Nanobody variants against a bacterial RelE/ParE family toxin

The nanobody covered a mostly helical face of its target, a RelE/ParE family toxin from a bacterial type II toxin-antitoxin system. This surface ran from a cluster of acidic side chains, past an exposed tyrosine, to a strand near the N-terminus. All structures were predicted, and every outcome came from comparing computed interfaces, not from measurement.

Target sequence: MRLEFNRQAASDISQIMDYYEGVAGEQLADEFYSELQAYLRKAADSPQKYSIREHGLRQVQLEKFPYHFLFRIVDDNTVRILVVRHHSRRPSLGLHRR

Starting nanobody: QVQLVESGGGMVQPGGSLRLSCAASGFTGRHVFLSWVRRAPGKGPEWVSDIRIRSGNTWYADSVKGRFTISRDNAKNTLYLQMNSLKPEDTALYYCARRGVGGIPEPDHWGQGTQVTVSS

A model of the two together, with the target as the first chain:
């Protein structure tokens, strides 16, 4: 299925990339990007595999990095990413994004 | 201003090889990724490969891993896709694309595309 990004979710990714690049350099930022991209593709390929949680959103947790993203299926061909956030952030962060 | 111009497409027999080029310039920002994306007849876009400009790191879709190689000549601002062991399933319009600001997976700039046809 096709991936769409809420504008703030795109900003979330950019900020995380900037964070890792700033503290540890391009290699760690690229490792985060690589893992995020792999899980985004898995979600787009088999979105029904992920159970619906609060507010009708589905959650995907990264393995190596302490981040998860929330998404919804918007139609037969499209998955929309609403938030990419650190596990320690408040659970309500991004739930009302469209 | 971002400029992306593809070339090198053509007709080739199964098992053959082809090298695509993309003249790619005008990039600004910290997280510049260039991509090859393809569209087969009647299908939506399929991601093929990425390269991060600053690090030189590369990524590939499972369907092309081991057969395709993305590379870049920084001095010439040229992106390449070396395609080996081509299959009829690789027939598509191949686009050079830039990822969005901050390296998000969704492309924000596209070239016009170059056609690759793999048939006997």
């Amino acid at each position: 299925m096709r991936l769409e990004f809420n504008r703030q979710a795109a900003s979330d990714i950019s900020q995380i990339m900037d964070y890792y690049e700033g503290v540890a350099g391009e290699q760690l930022a690229d490792e985060f990007y690589s893992e995020l991209q792999a899980y985004l593709r898995k979600a787009a390929d088999s979105p029904q595999k992920y159970s619906i949680r609060e507010h009708g959103l589905r959650q995907v947790q990264l393995e190596k990095f302490p981040y998860h993203f929330l998404f919804r299926i918007v139609d037969d061909n499209t998955v929309r990413i609403l938030v990419v956030r650190h596990h320690s952030r408040r659970p309500s962060l991004g739930l009302h994004r469209r | 201003q971002v400029q992306l111009v593809e070339s090198g497409g053509g007709m080739v027999q199964p098992g053959g090889s082809l090298r695509l080029s993309c003249a790619a310039s005008g990039f600004t920002g910290r997280h510049v990724f260039l991509s090859w994306v393809r569209r087969a007849p009647g299908k939506g876009p399929e991601w093929v490969s990425d390269i991060r400009i600053r690090s030189g790191n590369t990524w590939y879709a499972d369907s092309v891993k081991g057969r395709f190689t993305i590379s870049r000549d920084n001095a010439k601002n040229t992106l390449y896709l070396q395609m080996n062991s081509l299959k009829p399933e690789d027939t598509a319009l191949y686009y050079c694309a830039r990822r969005g600001v901050g390296g998000i997976p969704e492309p924000d700039h596209w070239g016009q595309g170059t056609q690759v046809t793999v048939s006997s």

Residues were numbered sequentially along each chain, not by an antibody scheme. In the starting binder, R30 and H31 of CDR1 faced target D18 and E21, while R52, R54, S55 and N57 of CDR2 engaged target E21, E26 and D30 between them. Binder F33, D50, W59 and R99 surrounded target Y33. Framework W47 lay against target R41, and P105 of CDR3 against target F5. All mutations were made in the binder, each variant on the running best.

1. H31K+D50F vs. the running best: weaker predicted binding. In CDR1, H31 had rested on target M17 and hydrogen-bonded to target D18 and E21. In CDR2, D50 had hydrogen-bonded to target Y33 and Q37. The variant could not be placed reliably, so its contacts were unknown. Phenylalanine is bulky and cannot replace aspartate's hydrogen bonds, which may have mattered, but either mutation could have been responsible. The starting design was retained.

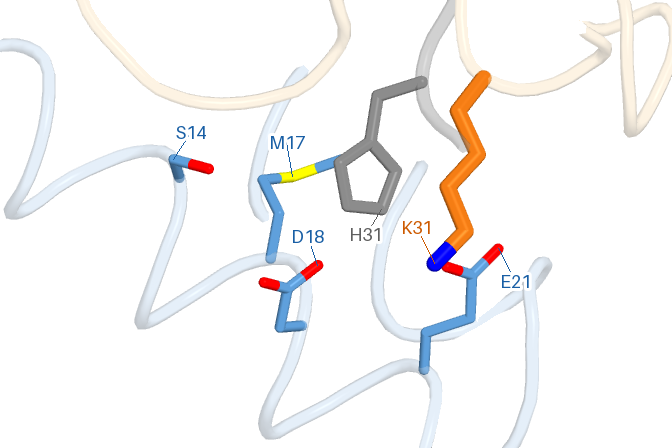
H31K overlaid on the earlier pose, with the old side chain gray, the new one orange, and target S14, M17, D18 and E21 blue. These views use one predicted model apiece and draw its polar contacts as dashes; a bond that most other predictions lack is treated as absent in the text.

2. Change: V101L+G102T. Predicted effect on the binder's hold on the target: tighter. Neither CDR3 position had made a consistent contact before. L101 now settled against target I13, S14, M17 and Y33, with a backbone hydrogen bond to that tyrosine, while T102 met target F5 and A10. Covering this largely nonpolar patch probably outweighed the contact lost between framework W59 and target Y33. Both mutations were carried forward.

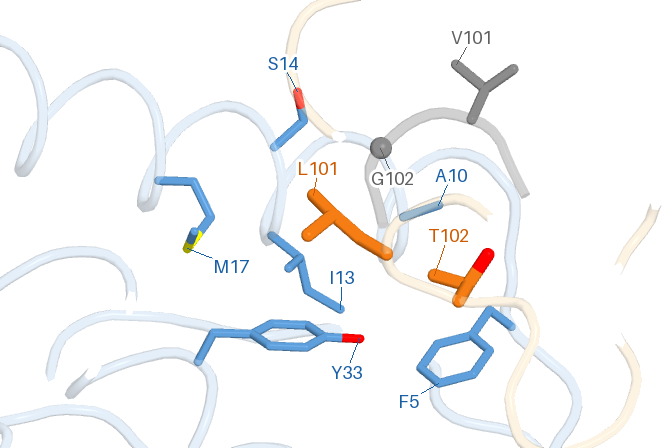
V101L+G102T, with the old binder overlaid on the new pose, beside target F5, A10, I13, S14, M17 and Y33.

3. Applied to this binder, H31Y+N57S was predicted to be highly beneficial for binding. In the running best, H31 had touched target S14 and hydrogen-bonded to target D18. Y31 lay against target M17 and E21 and bonded to both the side chain and backbone of target D18. In CDR2, S57 preserved the packing and hydrogen bond that N57 had made with target D30. The longer reach of tyrosine seemed the likelier source of the gain, although it was not tested alone. Both mutations were kept.

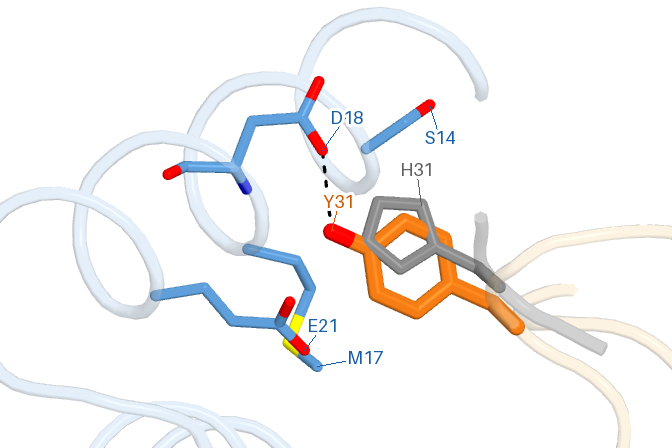
H31Y beside target S14, M17, D18 and E21.

4. T102E+E106Q vs. the running best: much weaker in the prediction. E102 still reached target A10 but left target F5, and Q106 only grazed the target strand, where E106 had made no lasting contact. Binder D50 lost a salt bridge to target R41, R99 its hydrogen bond to target Q37, and L101 its backbone bond to target Y33. A carboxylate on a nonpolar patch may have unsettled CDR3 and its neighbours. The variant was dropped.

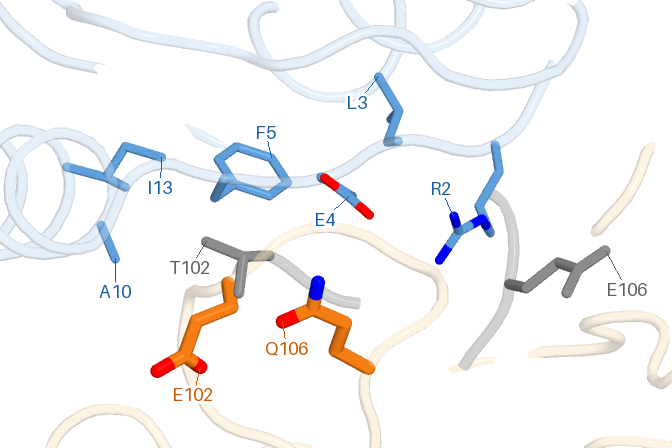
T102E+E106Q beside target R2, L3, E4, F5, A10 and I13.

5. Change: R30N+R54Y+L101T+E106W. Modelled effect on the hold: much looser. No dependable pose emerged. R30 had formed salt bridges with target D18 and E21, and L101 had covered the patch around target I13 and M17, whereas R54 and E106 had offered little contact. Losing the charge at 30 and the nonpolar bulk at 101 were plausible causes, though they could not be separated. None of the mutations was kept.

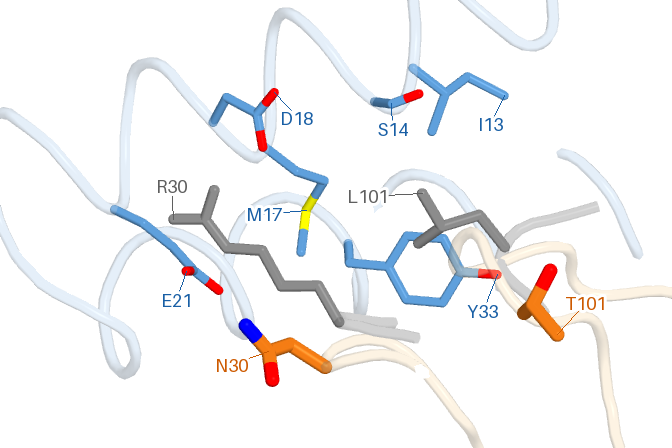
L101T and R30N overlaid on the earlier pose, with target I13, S14, M17, D18, E21 and Y33.

6. R54N+P105M was predicted to be neutral for binding the target. N54 brushed target E26 as lightly as the arginine had, and M105 took over the proline's contacts with target L3 and A44. Binder E106 gained a salt bridge to target R2 without evident benefit. Both mutated positions appeared tolerant of change, and the running best stood.

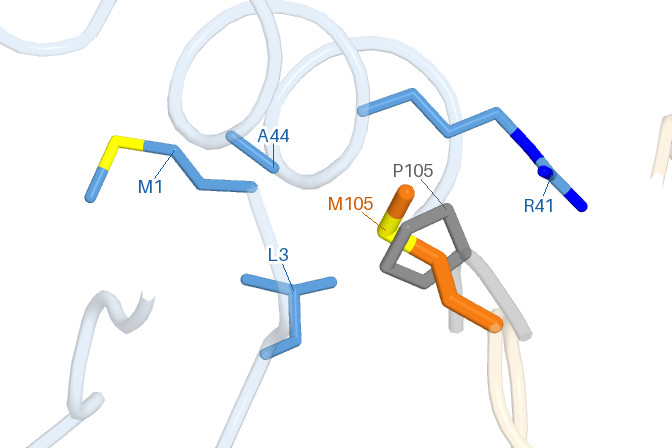
P105M beside target M1, L3, R41 and A44.

7. R99V+P105I vs. the running best: much weaker computed binding. R99 in CDR3 had hydrogen-bonded to target Y33 and Q37, despite lying near the like charge of target R41. V99 made no stable contact, and I105 kept target L3 but lost target A44. Binder D50 traded its salt bridge with target R41 for a hydrogen bond to target Q37. Since position 105 had just tolerated a substitution, the missing arginine was the stronger suspect. The pair was discarded.

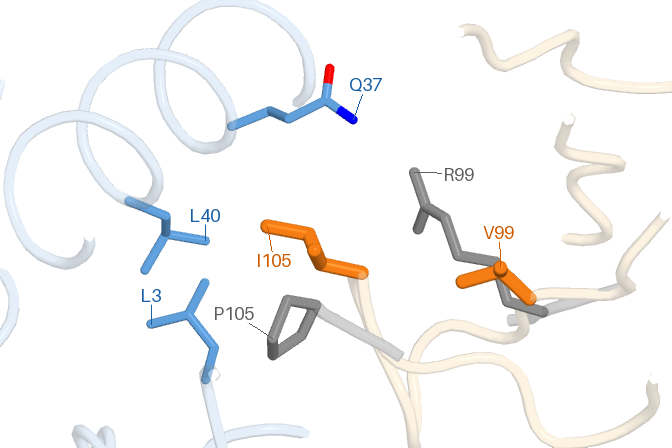
P105I+R99V, with the old binder overlaid on the new pose, beside target L3, Q37 and L40.

8. Change: F33Y+R54G+R99H+P105L. Expected effect on the hold: looser. The binder's new Y33 packed against target Y33 as phenylalanine had, G54 gave up a marginal contact, and L105 lay against target L3 and R41. H99 only skimmed target Y33, apparently too short to reproduce the arginine's hydrogen bonds. Also lost were the D50 salt bridge to target R41, the L101 backbone bond to target Y33, and the contact of binder I104 with target L3. The running best was unchanged.

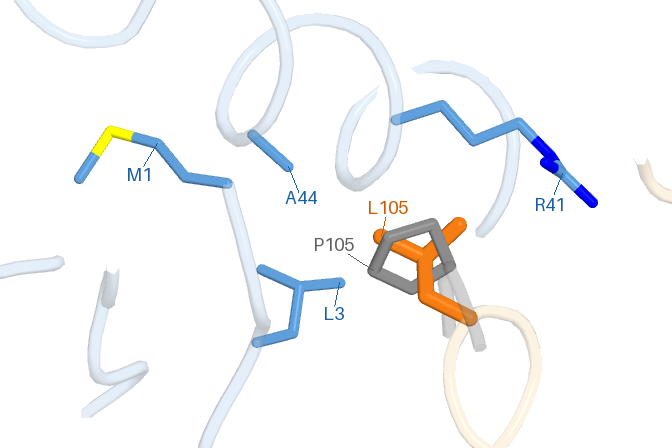
P105L beside target M1, L3, R41 and A44.

9. In this binder, F33M+R52V was predicted to be strongly detrimental to binding. F33 had set its ring against target Y33, and R52 had bridged target E21 and D30. The variant's placement was too uncertain to assign contacts. Valine cannot form those salt bridges and methionine has no aromatic ring, so either loss might have explained the result. Neither mutation was kept.

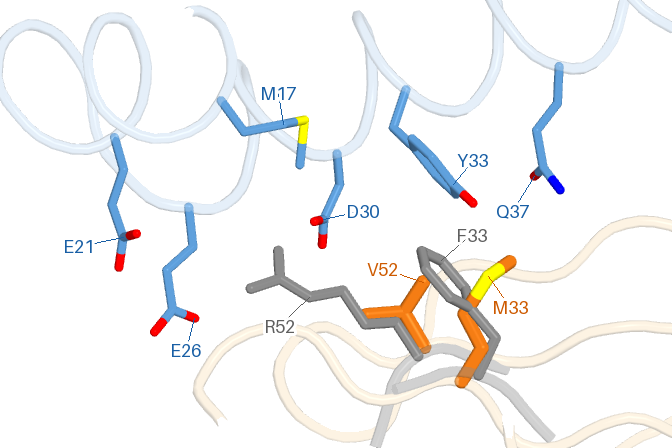
R52V+F33M with target M17, E21, E26, D30, Y33 and Q37.

10. R30K+R99H vs. the running best: predicted to be much weaker. K30 preserved the salt bridges to target D18 and E21, but H99 again hardly reached target Y33 and made no bond to target Q37. Binder D50 lost target R41, and the L101 backbone bond moved from target Y33 to Q37. The contacts pointed to position 99, although they did not explain why the penalty exceeded that of variant 8. The variant was set aside.

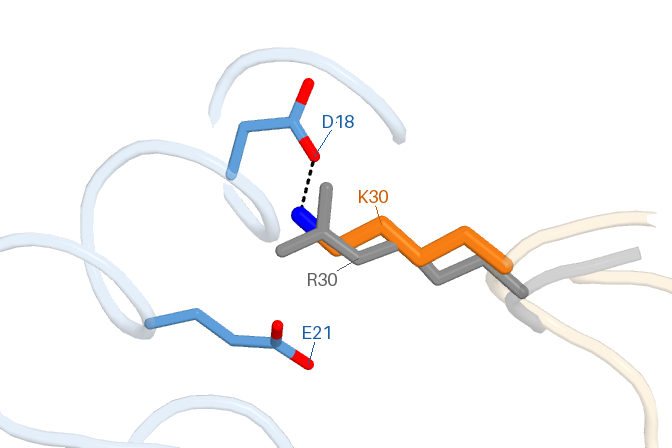
R30K beside target D18 and E21.

11. Change: R54K+S55T+P105L+E106N. Predicted effect on the hold: tighter. In CDR2, K54 packed against target E26 and formed a salt bridge with it, where arginine had made only glancing contact. T55 retained the serine's contact with target E26 and hydrogen bond to target D30, and added packing on that aspartate, plausibly through its extra methyl group. In CDR3, L105 touched target L3 but not A44, and N106 remained free of steady contacts. The visible gains lay in CDR2, but no mutation was isolated. All four were carried forward.

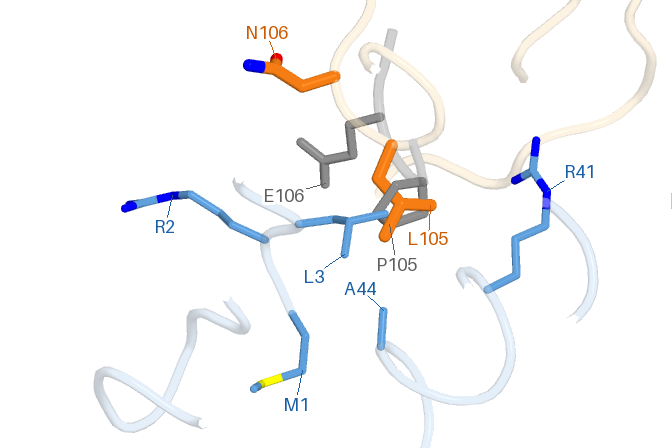
P105L and E106N beside target M1, R2, L3, R41 and A44.

12. F33T+R52N was computed to be highly detrimental to binding the target. As in variant 9, the aromatic partner of target Y33 and the positive charge between target E21 and D30 were removed together, and no reliable pose resulted. Small polar replacements thus fared as poorly as nonpolar ones, suggesting that at least one of the original side chains was needed. Both were left in place.

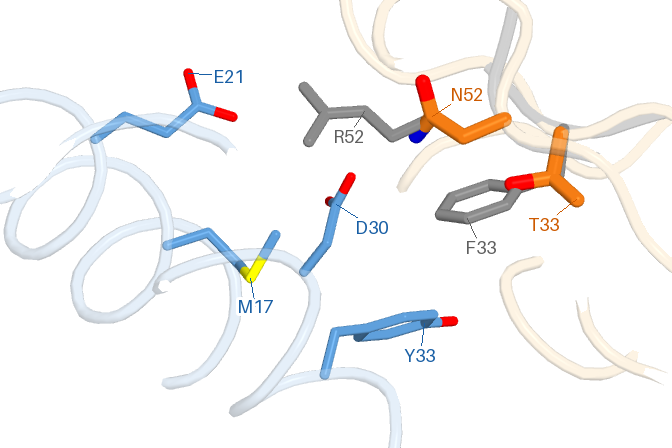
R52N+F33T overlaid on the earlier pose, with target M17, E21, D30 and Y33.

13. Y31H+L101V vs. the running best: much weaker modelled binding. Both mutations restored starting residues. H31 touched target S14 and M17 and still bonded to target D18, but lacked the tyrosine's bond to the target backbone and its packing on target E21. V101 held target I13 and Y33 while losing target S14 and M17. Target E21 also exchanged binder R30 for K54 as a salt-bridge partner. The smaller side chains seemed to fill their sites less completely, and the reversions were rejected.

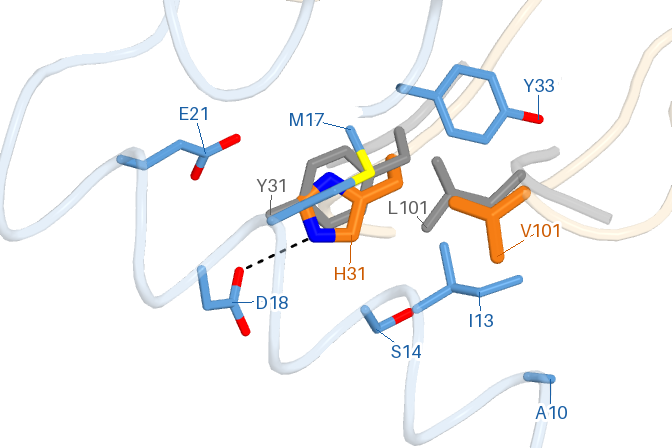
L101V+Y31H beside target A10, I13, S14, M17, D18, E21 and Y33.

14. Change: R30G+Y31I+F33L+K54R. Computed effect on the hold: much looser. The complex was too uncertain to interpret. CDR1 had been stripped of the charge facing target D18 and E21, the tyrosine that bonded to target D18, and the ring against target Y33. These losses probably mattered more than the return of R54, which earlier running bests had carried. Nothing was retained.

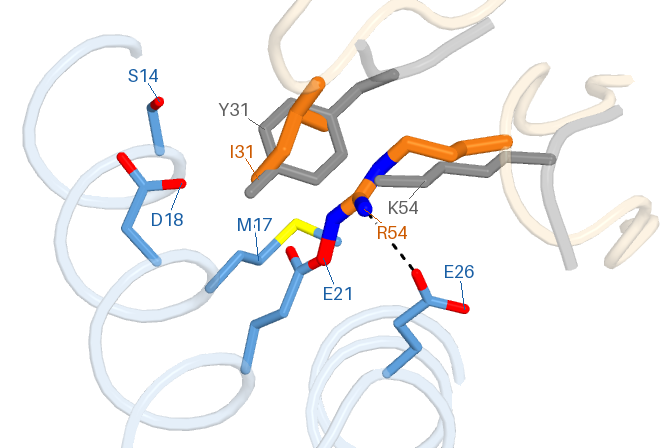
Y31I and K54R with target S14, M17, D18, E21 and E26.

15. Applied to the running best, K54G+L105G was predicted to be neutral for binding. The glycines removed the salt bridge to target E26 and the packing of position 105 on target L3. Binder I104 also left target L40, while W59 regained target Y33. Such losses at no clear cost suggested that K54 and L105 contributed little, and that the gain in variant 11 may have owed more to S55T or E106N. The running best stayed as it was.

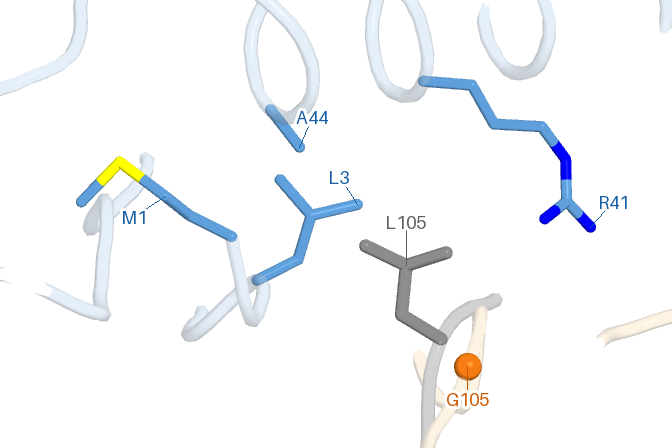
L105G beside target M1, L3, R41 and A44.

16. F33Y+S57A+R99H+L101P vs. the running best: weaker, as predicted from the modelled complex. Binder Y33 maintained the ring contact with target Y33, and A57 still touched target D30 but had no hydroxyl to bond with it. H99 once more made scant contact. Of the leucine's packing partners, P101 kept only target I13, and its backbone bond shifted to target Q37. Binder D50 lost target R41 but bonded to target Y33, and Y31 gained packing on target S14 and D18, which perhaps softened the losses. The variant was not kept.

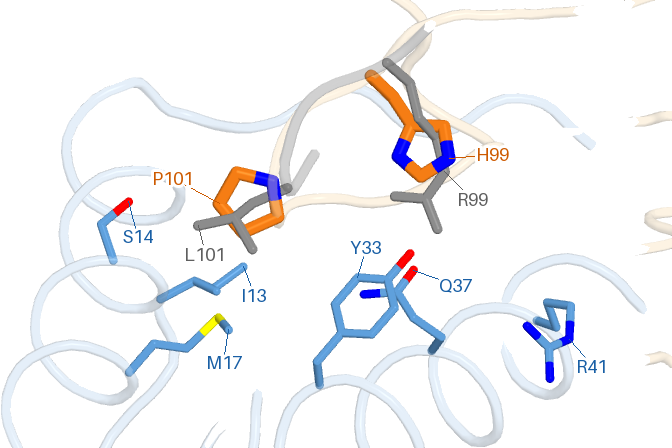
L101P and R99H beside target I13, S14, M17, Y33, Q37 and R41.

17. Change: Y31P+K54I. Predicted effect on the hold: much looser. P31 kept none of the tyrosine's contacts, and neighbouring R30 lost its salt bridges to target D18 and E21. I54 scarcely reached target E26. Because position 54 had tolerated asparagine and glycine, the proline was the likelier cause, possibly distorting CDR1 as well as removing the aromatic ring. The pair was dropped.

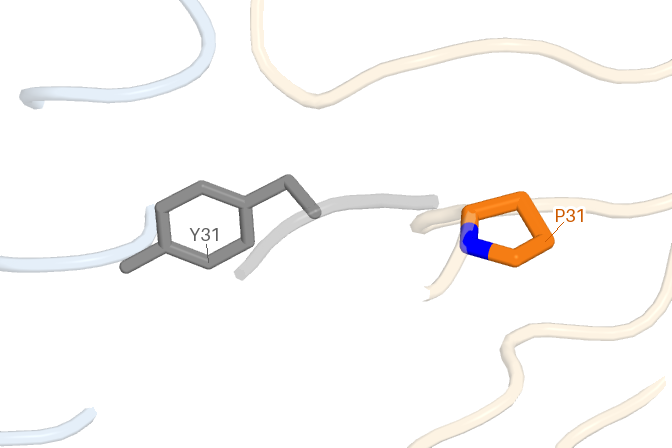
Y31P, with the old binder overlaid on the new pose and no target residue near enough to be drawn.

18. L101E+L105I was predicted to be strongly detrimental to binding the target. E101 no longer engaged target I13, S14, M17 or Y33, and I105 came away from target L3. Binder T102 lost target F5, R99 lost target Q37, and D50 lost target R41. New contacts from binder Y31, W47 and D50 did not make up for this. Since even glycine had been tolerated at 105, the likelier explanation was the cost of burying a charge in the leucine's nonpolar site. The variant was discarded.

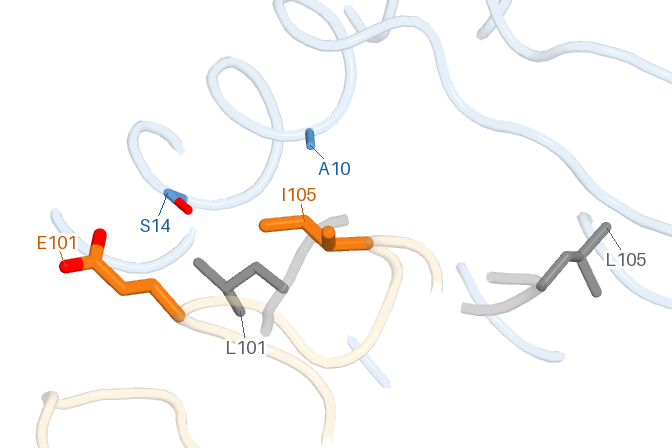
L105I+L101E, with the old binder overlaid on the new pose, beside target A10 and S14.

The overall best was variant 11, which differed from the start by H31Y+R54K+S55T+N57S+V101L+G102T+P105L+E106N. Its interface was modelled with confidence, and its predicted binding was far stronger than that of the starting nanobody.

Final nanobody: QVQLVESGGGMVQPGGSLRLSCAASGFTGRYVFLSWVRRAPGKGPEWVSDIRIKTGSTWYADSVKGRFTISRDNAKNTLYLQMNSLKPEDTALYYCARRGLTGILNPDHWGQGTQVTVSS

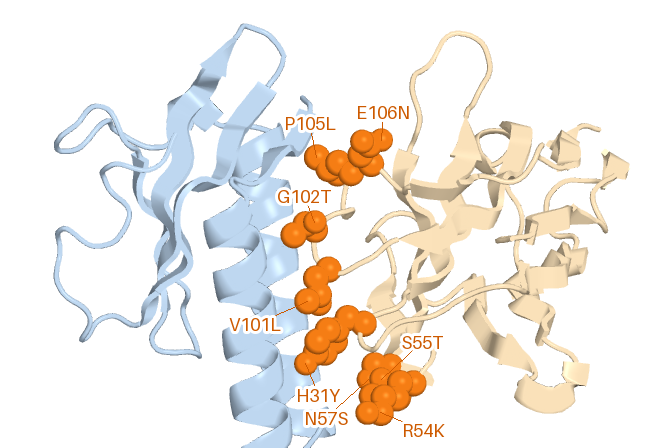
The whole final complex, with the target pale blue, the binder pale orange, and side chains that differ from the start as orange spheres.

On the target's acidic side, the predictions favored positive charges and hydroxyl groups: binder R30 against target D18 and E21, R52 between target E21 and D30, and T55 and S57 bonded to target D30. They also favored a tyrosine at binder position 31, covering target M17 while bonding to target D18, and an aromatic ring at binder position 33 against target Y33. In CDR3, they favored the long hydrogen-bond donor R99 for target Y33 and Q37, a leucine at 101 for the patch formed by target I13, M17 and Y33, and a small uncharged threonine at 102 beside target F5 and A10. Binder D50 paired with target R41, and W47, W59 and I104 added packing, though these three were never mutated.

Binder positions 54 and 105 appeared permissive, and 106 made no steady contact in the final design. The predictions disfavored acidic residues at 101 or 102, shorter side chains at 99 or 101, proline at 31, and replacing F33 and R52 together. Because every variant combined mutations, these preferences for single positions remained inferences.